# Fitting a minibinder to an OB-fold domain

We begin with an 89-residue helical minibinder, modelled against an OB-fold nucleic acid binding domain-containing protein from Alphaproteobacteria.

Here is the target: MVTTPPTNAHEYTVSQLSRAVKSTVEDEFGHVRVRGEVGRLSRPASGHLYFDLKDDKSVLAAVAWKGVAARWRFQPEQGLEVIATGRLTTFAGQSRYQIIVEQVEPAGAGALMALLEERRRKLAAEGLFEAAHKQKLPFLPRVICFPCKKIIA

And here is the starting design: NNEGENLVTILMFLDSLSPREREIMMGMFSEEAREKIRELLRLLASGDLSEEEQDRIFDLVSEIVNLLEIPFDEAMELMRQRLREAAAQ

Backbone model:
Amino acid sequence: MVTTPPTNAHEYTVSQLSRAVKSTVEDEFGHVRVRGEVGRLSRPASGHLYFDLKDDKSVLAAVAWKGVAARWRFQPEQGLEVIATGRLTTFAGQSRYQIIVEQVEPAGAGALMALLEERRRKLAAEGLFEAAHKQKLPFLPRVICFPCKKIIA
Amino acid sequence: NNEGENLVTILMFLDSLSPREREIMMGMFSEEAREKIRELLRLLASGDLSEEEQDRIFDLVSEIVNLLEIPFDEAMELMRQRLREAAAQ
């Protein structure tokens, strides 16, 4: 027997509501950029990457599947501030949401420094490869004054 | 507090198990739950997951949890204990 719904509310089954929420979330947040600090992070042998994105008030669960995470130039690490780009979704059985991450970028000074150091390392490796295959630059000994300090990597 | 009830956290745990640890874990489940766990492990091994397959992974975790005869936190503690005991053998 079908009953008349209340004038101000539509009746849903649990499954209908869960699907509607999922559709709404995916329609509104199917491509988002989220800034946060990488919290707990797991890289099991399967190659899938699981981590938290957090700020001082909130935590968002993040997943990157192995084919996607493996292709990233910048790999997130616990404690780094990042921008994650991906889709928000839900699962009907638990009324929960998470982000499926497609890309990660450095944010903040620590993450940017990690990226710059990686690029510097790659450029140095390319220079050594070129020098080893084409010619050796002569080393010219001379008197060297040491700086009072230097940056230690 | 509720990290044991977070399905992503559960997925991280299950995905981190070695083949030996998975075998021990399987011995703790009913045959119905084992069938779902086998499907879950197959999907996790796949390299190219469709959105439907990604959603299926989370559904399977929920179904497996719902097949437990004891509260989830208690089951997780028992699984960890059994794995620790097996590592000591």
């Amino acid at each position: 027997m079908v009953t008349t719904p209340p004038t101000n509310a539509h009746e849903y089954t649990v499954s209908q509501l869960s699907r509607a929420v999922k559709s709404t979330v995916e329609d509104e947040f199917g491509h988002v950029r989220v800034r946060g600090e990488v919290g707990r992070l797991s890289r099991p042998a399967s190659g899938h990457l699981y981590f938290d994105l957090k700020d001082d008030k909130s935590v968002l669960a993040a997943v990157a599947w192995k084919g996607v995470a493996a292709r990233w130039r910048f790999q997130p690490e616990q404690g780094l501030e990042v921008i994650a780009t991906g889709r928000l979704t839900t699962f009907a059985g638990q009324s929960r949401y998470q982000i499926i991450v497609e890309q990660v970028e450095p944010a903040g000074a620590g993450a940017l420094m990690a990226l710059l150091e990686e690029r510097r390392r790659k450029l140095a490796a390319e220079g050594l490869f070129e020098a080893a295959h084409k010619q050796k630059l002569p080393f010219l000994p001379r008197v060297i004054c040491f700086p009072c300090k230097k940056i230690i990597a | 507090n509720n990290e044991g009830e977070n399905l992503v956290t559960i997925l991280m745990f299950l995905d981190s198990l070695s083949p030996r640890e998975r075998e021990i874990m399987m011995g703790m489940f009913s045959e119905e739950a084992r069938e779902k766990i086998r499907e879950l492990l197959r999907l996790l091994a796949s390299g190219d997951l469709s959105e439907e397959e990604q959603d299926r992974i989370f559904d399977l975790v929920s179904e497996i949890v719902n097949l437990l005869e004891i509260p989830f936190d208690e089951a997780m503690e028992l699984m960890r204990q059994r794995l620790r005991e097996a590592a000591a053998q």

The binder's first helix lies across the target's strands, at Tyr50, Ala61, Val63 and Gln98. Its third helix meets the target's His48 and Lys66, and its fourth covers the target's Trp65, Arg87 and Phe91.

Every structure and binding outcome you'll meet is computed, not measured. At each step, a script mutates the best design so far, and we compare the two. Mutated residues always belong to the binder.

## 1. Glu5 to Val

Glu5, in the binder's opening loop, makes a backbone hydrogen bond to target Arg96. With valine here, predicted affinity rises, and we keep the mutation. Yet Val5 only grazes target Gln94 and Arg96, so the contacts don't explain the gain.

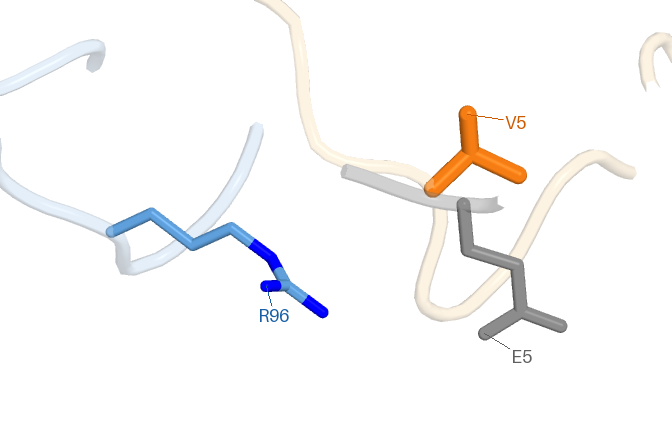
Glu5 to Val beside target Arg96, with the old side chain gray, the new one orange and target residues blue. Each close-up shows one of several predicted models, with close polar atoms joined by dashes; some don't hold up in repeat predictions, and the text doesn't count them.

## 2. Asn6 to Glu, Ala45 to Arg, Gln54 to Asp

Asn6 brushes target Ala61 and Arg96, and Ala45's backbone hydrogen-bonds to target Lys66. Gln54, on helix four, hydrogen-bonds to target Trp65 and Arg87 and rests against that tryptophan.

This variant's predicted affinity is far lower, so we drop it. No reliable binding pose emerges. Perhaps aspartate is too short to replace glutamine, or arginine repels the target's lysine.

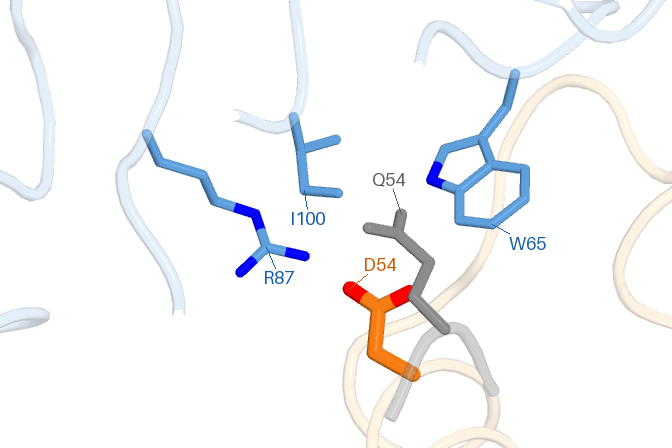
Gln54 to Asp, overlaid on the earlier pose, with target Trp65, Arg87 and Ile100.

## 3. Val5 to Glu, Ile57 to Val, Phe58 to Tyr

Val5 skims the target. On helix four, Ile57 leans on target Trp65, and Phe58 on target Trp65 and Phe91.

Upon these mutations, the complex is predicted to form far less readily, and we move on without them. The pose is uncertain. Besides undoing our earlier gain, they trim one hydrophobic side chain and add a hydroxyl to another, which may suit this aromatic patch poorly.

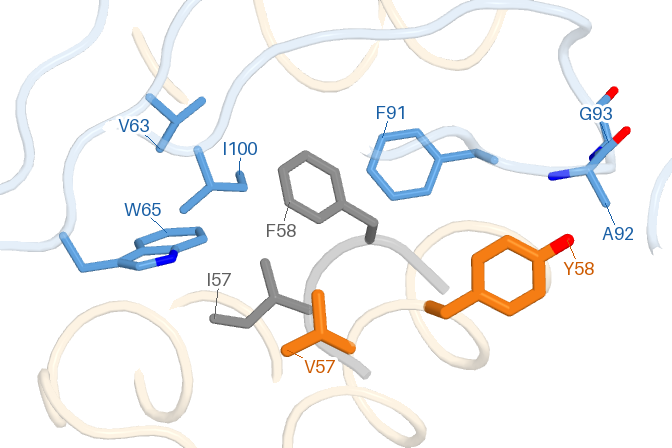
Phe58 to Tyr and Ile57 to Val, overlaid on the earlier pose, near target Trp65, Phe91 and Ile100.

## 4. Leu44 to Gly

Leu44, on helix three, both packs against target His48 and hydrogen-bonds to it through the backbone.

In a word, the prediction is worse, so leucine stays. Glycine keeps the hydrogen bond but loses the packing. Binder Asn6 gains contact with target Arg96, and binder Asp55 a salt bridge to target Arg87, but apparently these don't compensate. Glycine may also loosen the helix.

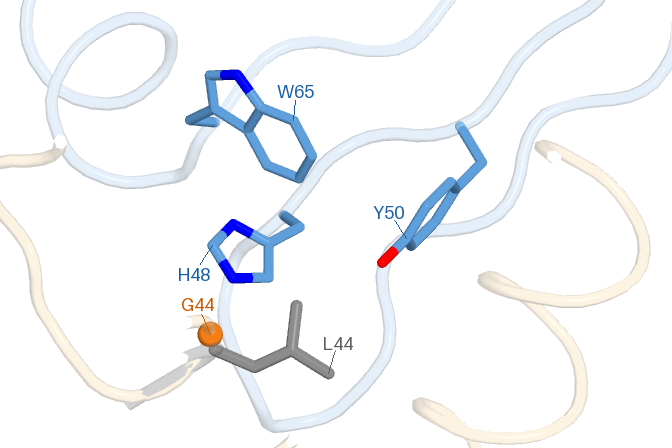
Leu44 to Gly, with target His48, Tyr50 and Trp65.

## 5. Leu7 to Pro, Ser62 to Ile

Leu7, near the start of helix one, touches target Phe91 and Gln94. Ser62, on helix four, has no lasting target contact.

With this pair, predicted affinity rises, and both go forward. Pro7 sits against target Phe91 and Arg96, Ile62 reaches target Phe91 and Gln94, and binder Val8 joins in on Phe91. Extra hydrophobic cover for that ring is a plausible reason, though we can't divide the credit.

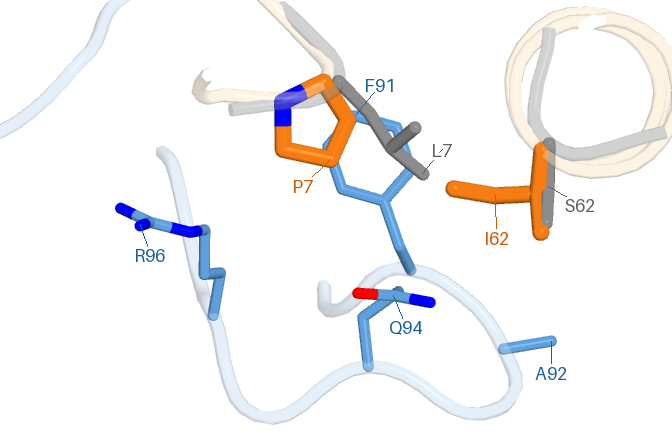
Leu7 to Pro and Ser62 to Ile, with target Phe91, Gln94 and Arg96.

## 6. Leu11 to Asn, Met12 to Asn, Asp15 to Asn

All three lie on helix one and touch target Tyr50. Leu11 also contacts target Trp65, Met12 contacts target Ser42, and Asp15 hydrogen-bonds to target Ser46 and Tyr50.

Against the best design so far, predicted affinity is much lower, and we discard the set. There is no trustworthy pose. Asparagines may make this face too polar, remove a useful charge or weaken the helix.

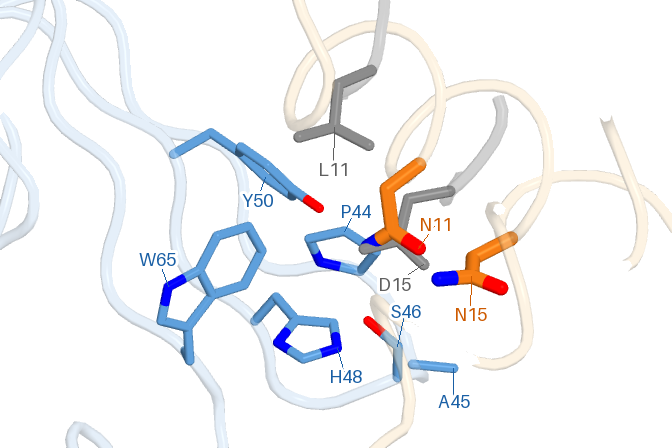
Asp15 to Asn and Leu11 to Asn, overlaid on the earlier pose, near target Ser46, Tyr50 and Trp65.

## 7. Asn6 to Ser, Glu51 to Ile, Phe58 to Leu, Asp59 to Glu

Asn6 grazes target Ala61, Phe91 and Arg96. On helix four, Glu51 brushes target Arg87, Asp59 brushes target Ala92, and Phe58 packs against target Trp65, Phe91 and Ile100.

The modelled complex forms more readily, and we adopt all four. Ser6 now rests on target Arg96, Ile51 on target Arg87, and binder Pro7 on target Gln94. Leu58 retains only target Phe91, while Glu59 finds no steady partner. The added packing may outweigh what the phenylalanine provided.

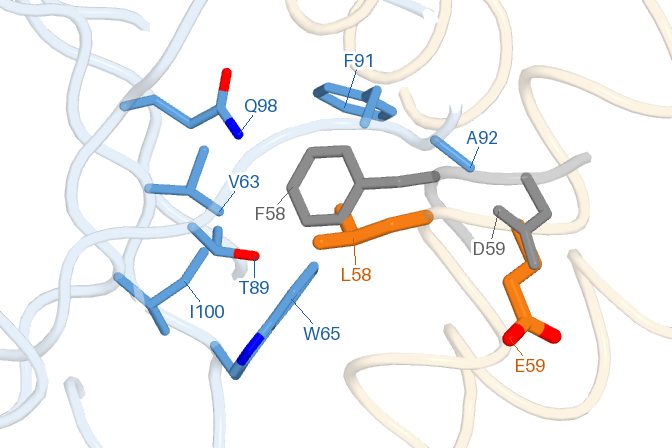
Phe58 to Leu and Asp59 to Glu, near target Trp65, Phe91, Ala92 and Ile100.

## 8. Asp15 to Phe, Ile62 to Ser

Asp15 hydrogen-bonds to target Ser46 and Tyr50, while Ile62 covers target Phe91 and Gln94.

The predicted verdict is much worse, and neither is kept. The binder has no convincing placement. Phenylalanine can't make aspartate's side-chain hydrogen bonds, and serine offers little hydrophobic surface, so either could be responsible.

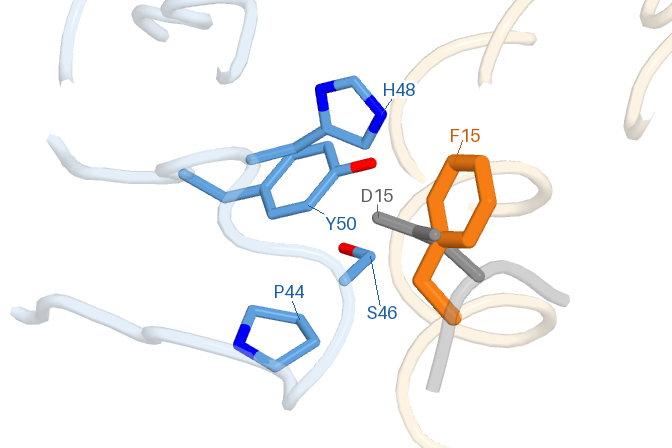
Asp15 to Phe, overlaid on the earlier pose, with target Pro44, Ser46, His48 and Tyr50.

## 9. Val8 to Ile, Leu11 to Phe, Asp15 to Glu, Leu58 to Ala

Val8 nestles against target Val63, Phe91 and Gln98. Leu11 touches target Tyr50 and Trp65, Asp15 bonds to target Ser46 and Tyr50, and Leu58 meets target Phe91.

With these mutations, predicted affinity falls sharply, so we leave them behind. The pose is unresolved. Three side chains on helix one grow, possibly crowding the target's strands, while alanine may leave a gap on helix four.

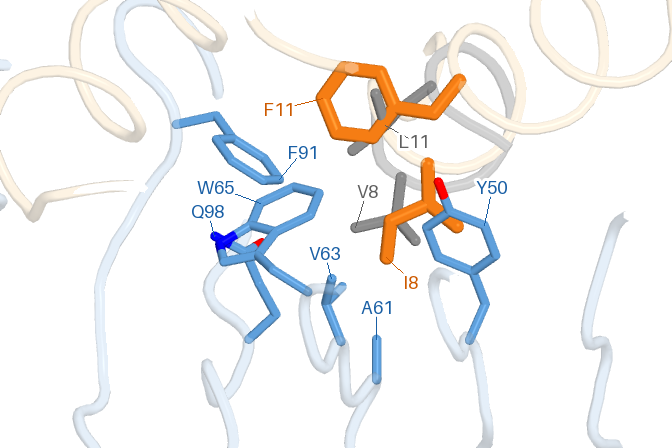
Val8 to Ile and Leu11 to Phe, near target Tyr50, Val63, Trp65 and Phe91.

## 10. Pro7 to Glu, Val8 to Pro, Asp55 to Glu, Leu58 to Phe

Pro7, Val8 and Leu58 all touch target Phe91. Pro7 also meets target Gln94, and Val8 target Val63 and Gln98. Asp55 forms a salt bridge with target Arg87.

This variant's predicted affinity is lower, and it goes no further. Glu7 pairs with target Arg96, and Phe58 regains target Trp65 and Ile100. Glu55 trades Arg87 for target Lys22, but approaches the like-charged target Glu26. Positions 7 and 8, and binder Val61, all leave Phe91; Pro8 shifts from Val63 toward target Ala61; and binder Ile51 leaves Arg87. The new contacts seem not to repay those losses.

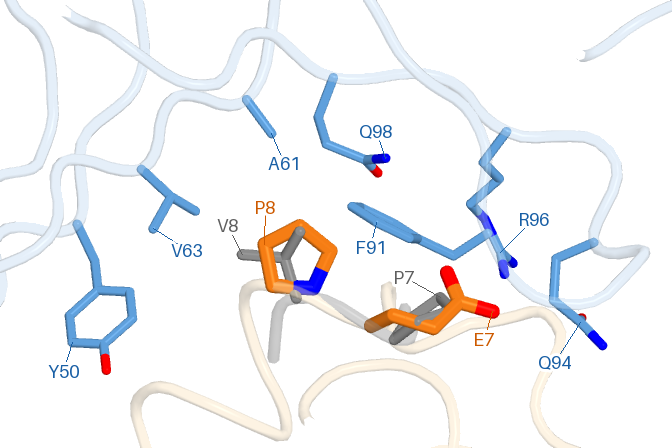
Val8 to Pro and Pro7 to Glu, near target Val63, Phe91, Gln94 and Arg96.

## 11. Ser6 to Gly, Leu11 to Glu, Ser46 to Asn, Ile57 to Lys

Ser6 rests on target Arg96, and the binder's Ser46, in a loop, grazes target Lys66. Leu11 and Ile57 both touch target Trp65, with Leu11 also on target Tyr50.

Upon these changes, the complex is expected to form far less readily, and we reject them. No dependable pose appears. One likely cost is burying charges against aromatic rings, away from water.

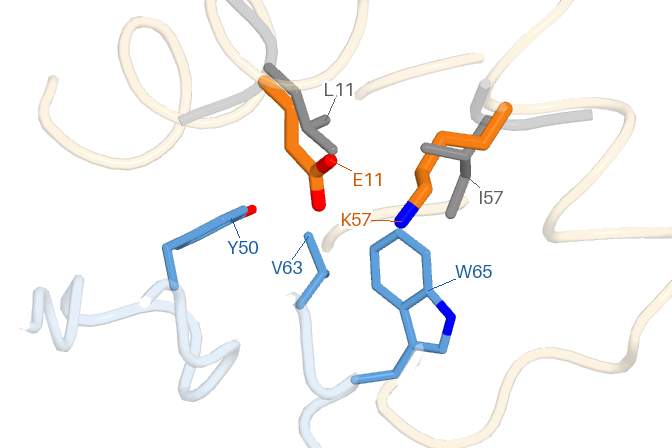
Leu11 to Glu and Ile57 to Lys, overlaid on the earlier pose, with target Tyr50, Val63 and Trp65.

## 12. Leu44 to Val

Leu44 still holds target His48 through packing and a backbone hydrogen bond.

If I had to sum up the prediction, it'd be far worse, so we retain leucine. Val44 preserves both interactions, while binder Pro7 gains target Arg96 and binder Val8 gains target Ala61. The contacts don't account for this result. Valine, like glycine, is less comfortable in a helix than leucine, which may matter.

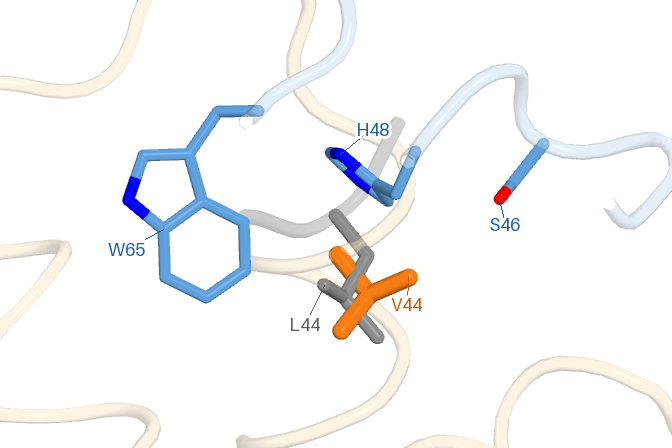
Leu44 to Val, with target Ser46, His48 and Trp65.

## 13. Leu44 to Asp, Ile57 to Glu, Ile62 to Leu

These three pack against target His48, target Trp65, and target Phe91 and Gln94, respectively.

With the substitutions, predicted affinity drops steeply, and none survives. The pose is too uncertain to read. I suspect the acids replacing hydrophobic side chains, but can't clear Leu62.

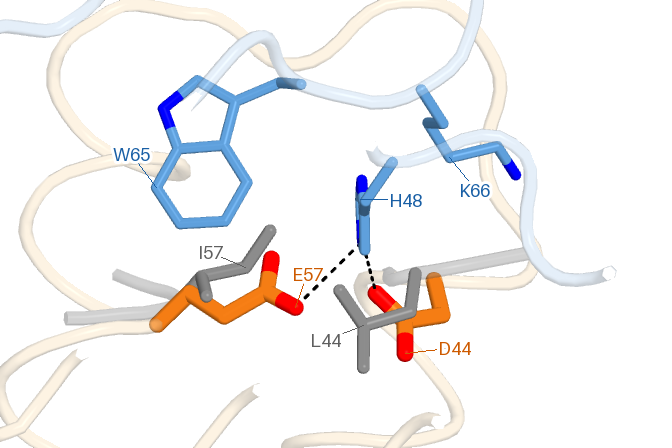
Leu44 to Asp and Ile57 to Glu, with target His48, Trp65 and Lys66.

## 14. Leu58 to Ile

Leu58 lies against target Phe91. The isoleucine variant has lower predicted affinity, so leucine remains.

Ile58 keeps Phe91 and adds target Thr89, and binder Pro7, Val8 and Ile62 pick up contacts too. However, binder Ser6 leaves target Arg96, and binder Ile51 leaves target Arg87. Branching nearer the backbone may shift how the binder sits.

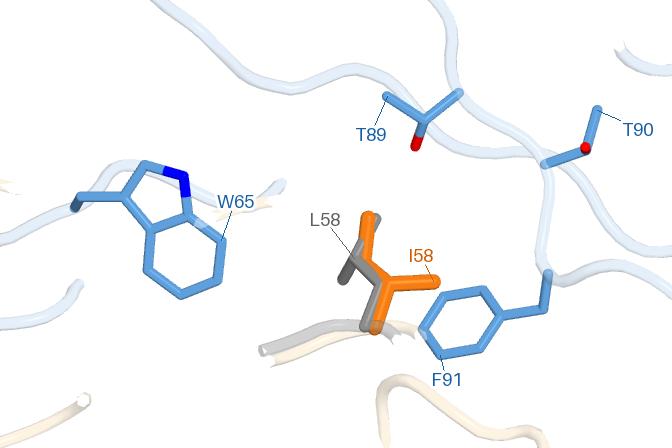
Leu58 to Ile, with target Trp65, Thr89, Thr90 and Phe91.

## 15. Leu11 to Ala, Ile37 to Ala, Glu52 to Ala

Leu11 packs against target Tyr50 and Trp65. Ile37, on helix three, and Glu52, on helix four, have no steady target contacts.

Upon these mutations, the modelled complex forms more readily, and we keep all three. Ala11 only skims Tyr50, and the other two still make no lasting contact. Binder Gly4 gains a backbone hydrogen bond to target Arg96, binder Thr9 hydrogen-bonds to target Arg40, and binder Val8 reaches target Ala61. Meanwhile, binder Pro7 and Val8 leave target Phe91, and binder Ile51 leaves target Arg87. A small, helix-friendly residue may let helix one settle differently, though the other alanines could contribute.

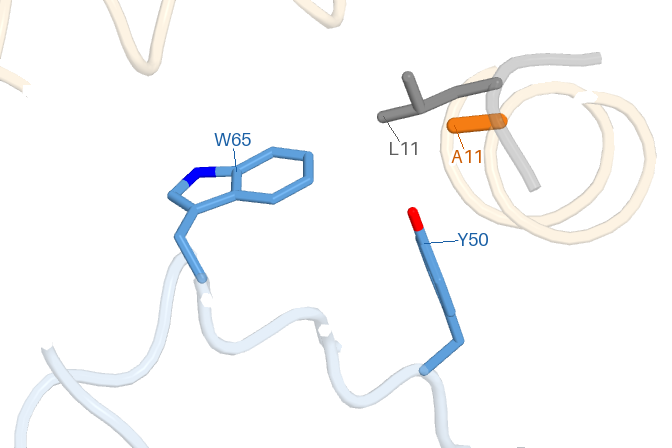
Leu11 to Ala, with target Tyr50 and Trp65.

## What this target wants

That design is the overall best, with a confidently modelled interface and far better predicted binding than the start. It carries the mutations from steps 1, 5, 7 and 15.

Here is its sequence: NNEGVSPVTIAMFLDSLSPREREIMMGMFSEEAREKARELLRLLASGDLSIAEQDRILELVIEIVNLLEIPFDEAMELMRQRLREAAAQ

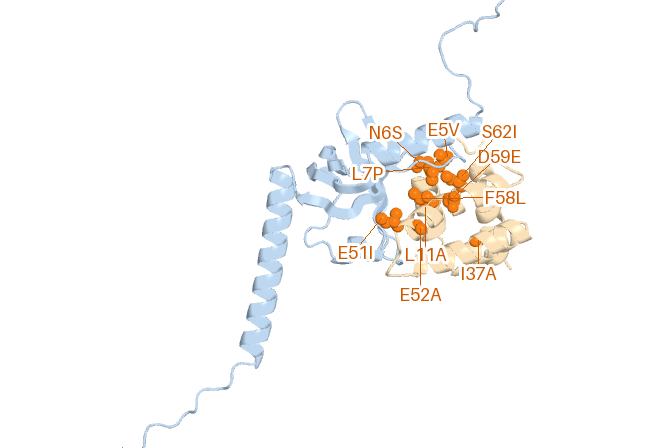
The final complex, with the target pale blue, the binder pale orange and side chains that differ from the start as orange spheres.

The predictions favor hydrophobic cover for the target's aromatic residues. Binder Leu49, Ile57 and Leu58 surround target Trp65; binder Leu58 and Ile62 cover target Phe91; and binder Val8 and Met12 meet target Tyr50. Single mutations support leucine specifically at binder position 44, against target His48, and at 58, and valine over glutamate at 5. Position 11 can be small.

Polar contacts complete the modelled fit. Binder Asp15 bonds to target Ser46 and Tyr50, binder Gln54 and Asp55 engage target Arg87, and binder Thr9 reaches target Arg40. The binder's backbone bonds to target Arg96, His48 and Lys66.

The predictions disfavor glycine or valine at binder position 44 and isoleucine at 58. More tentatively, since these mutations came in groups, they argue against charges at 11, 44 or 57, extra bulk on helix one's contact face, and replacing Asp15.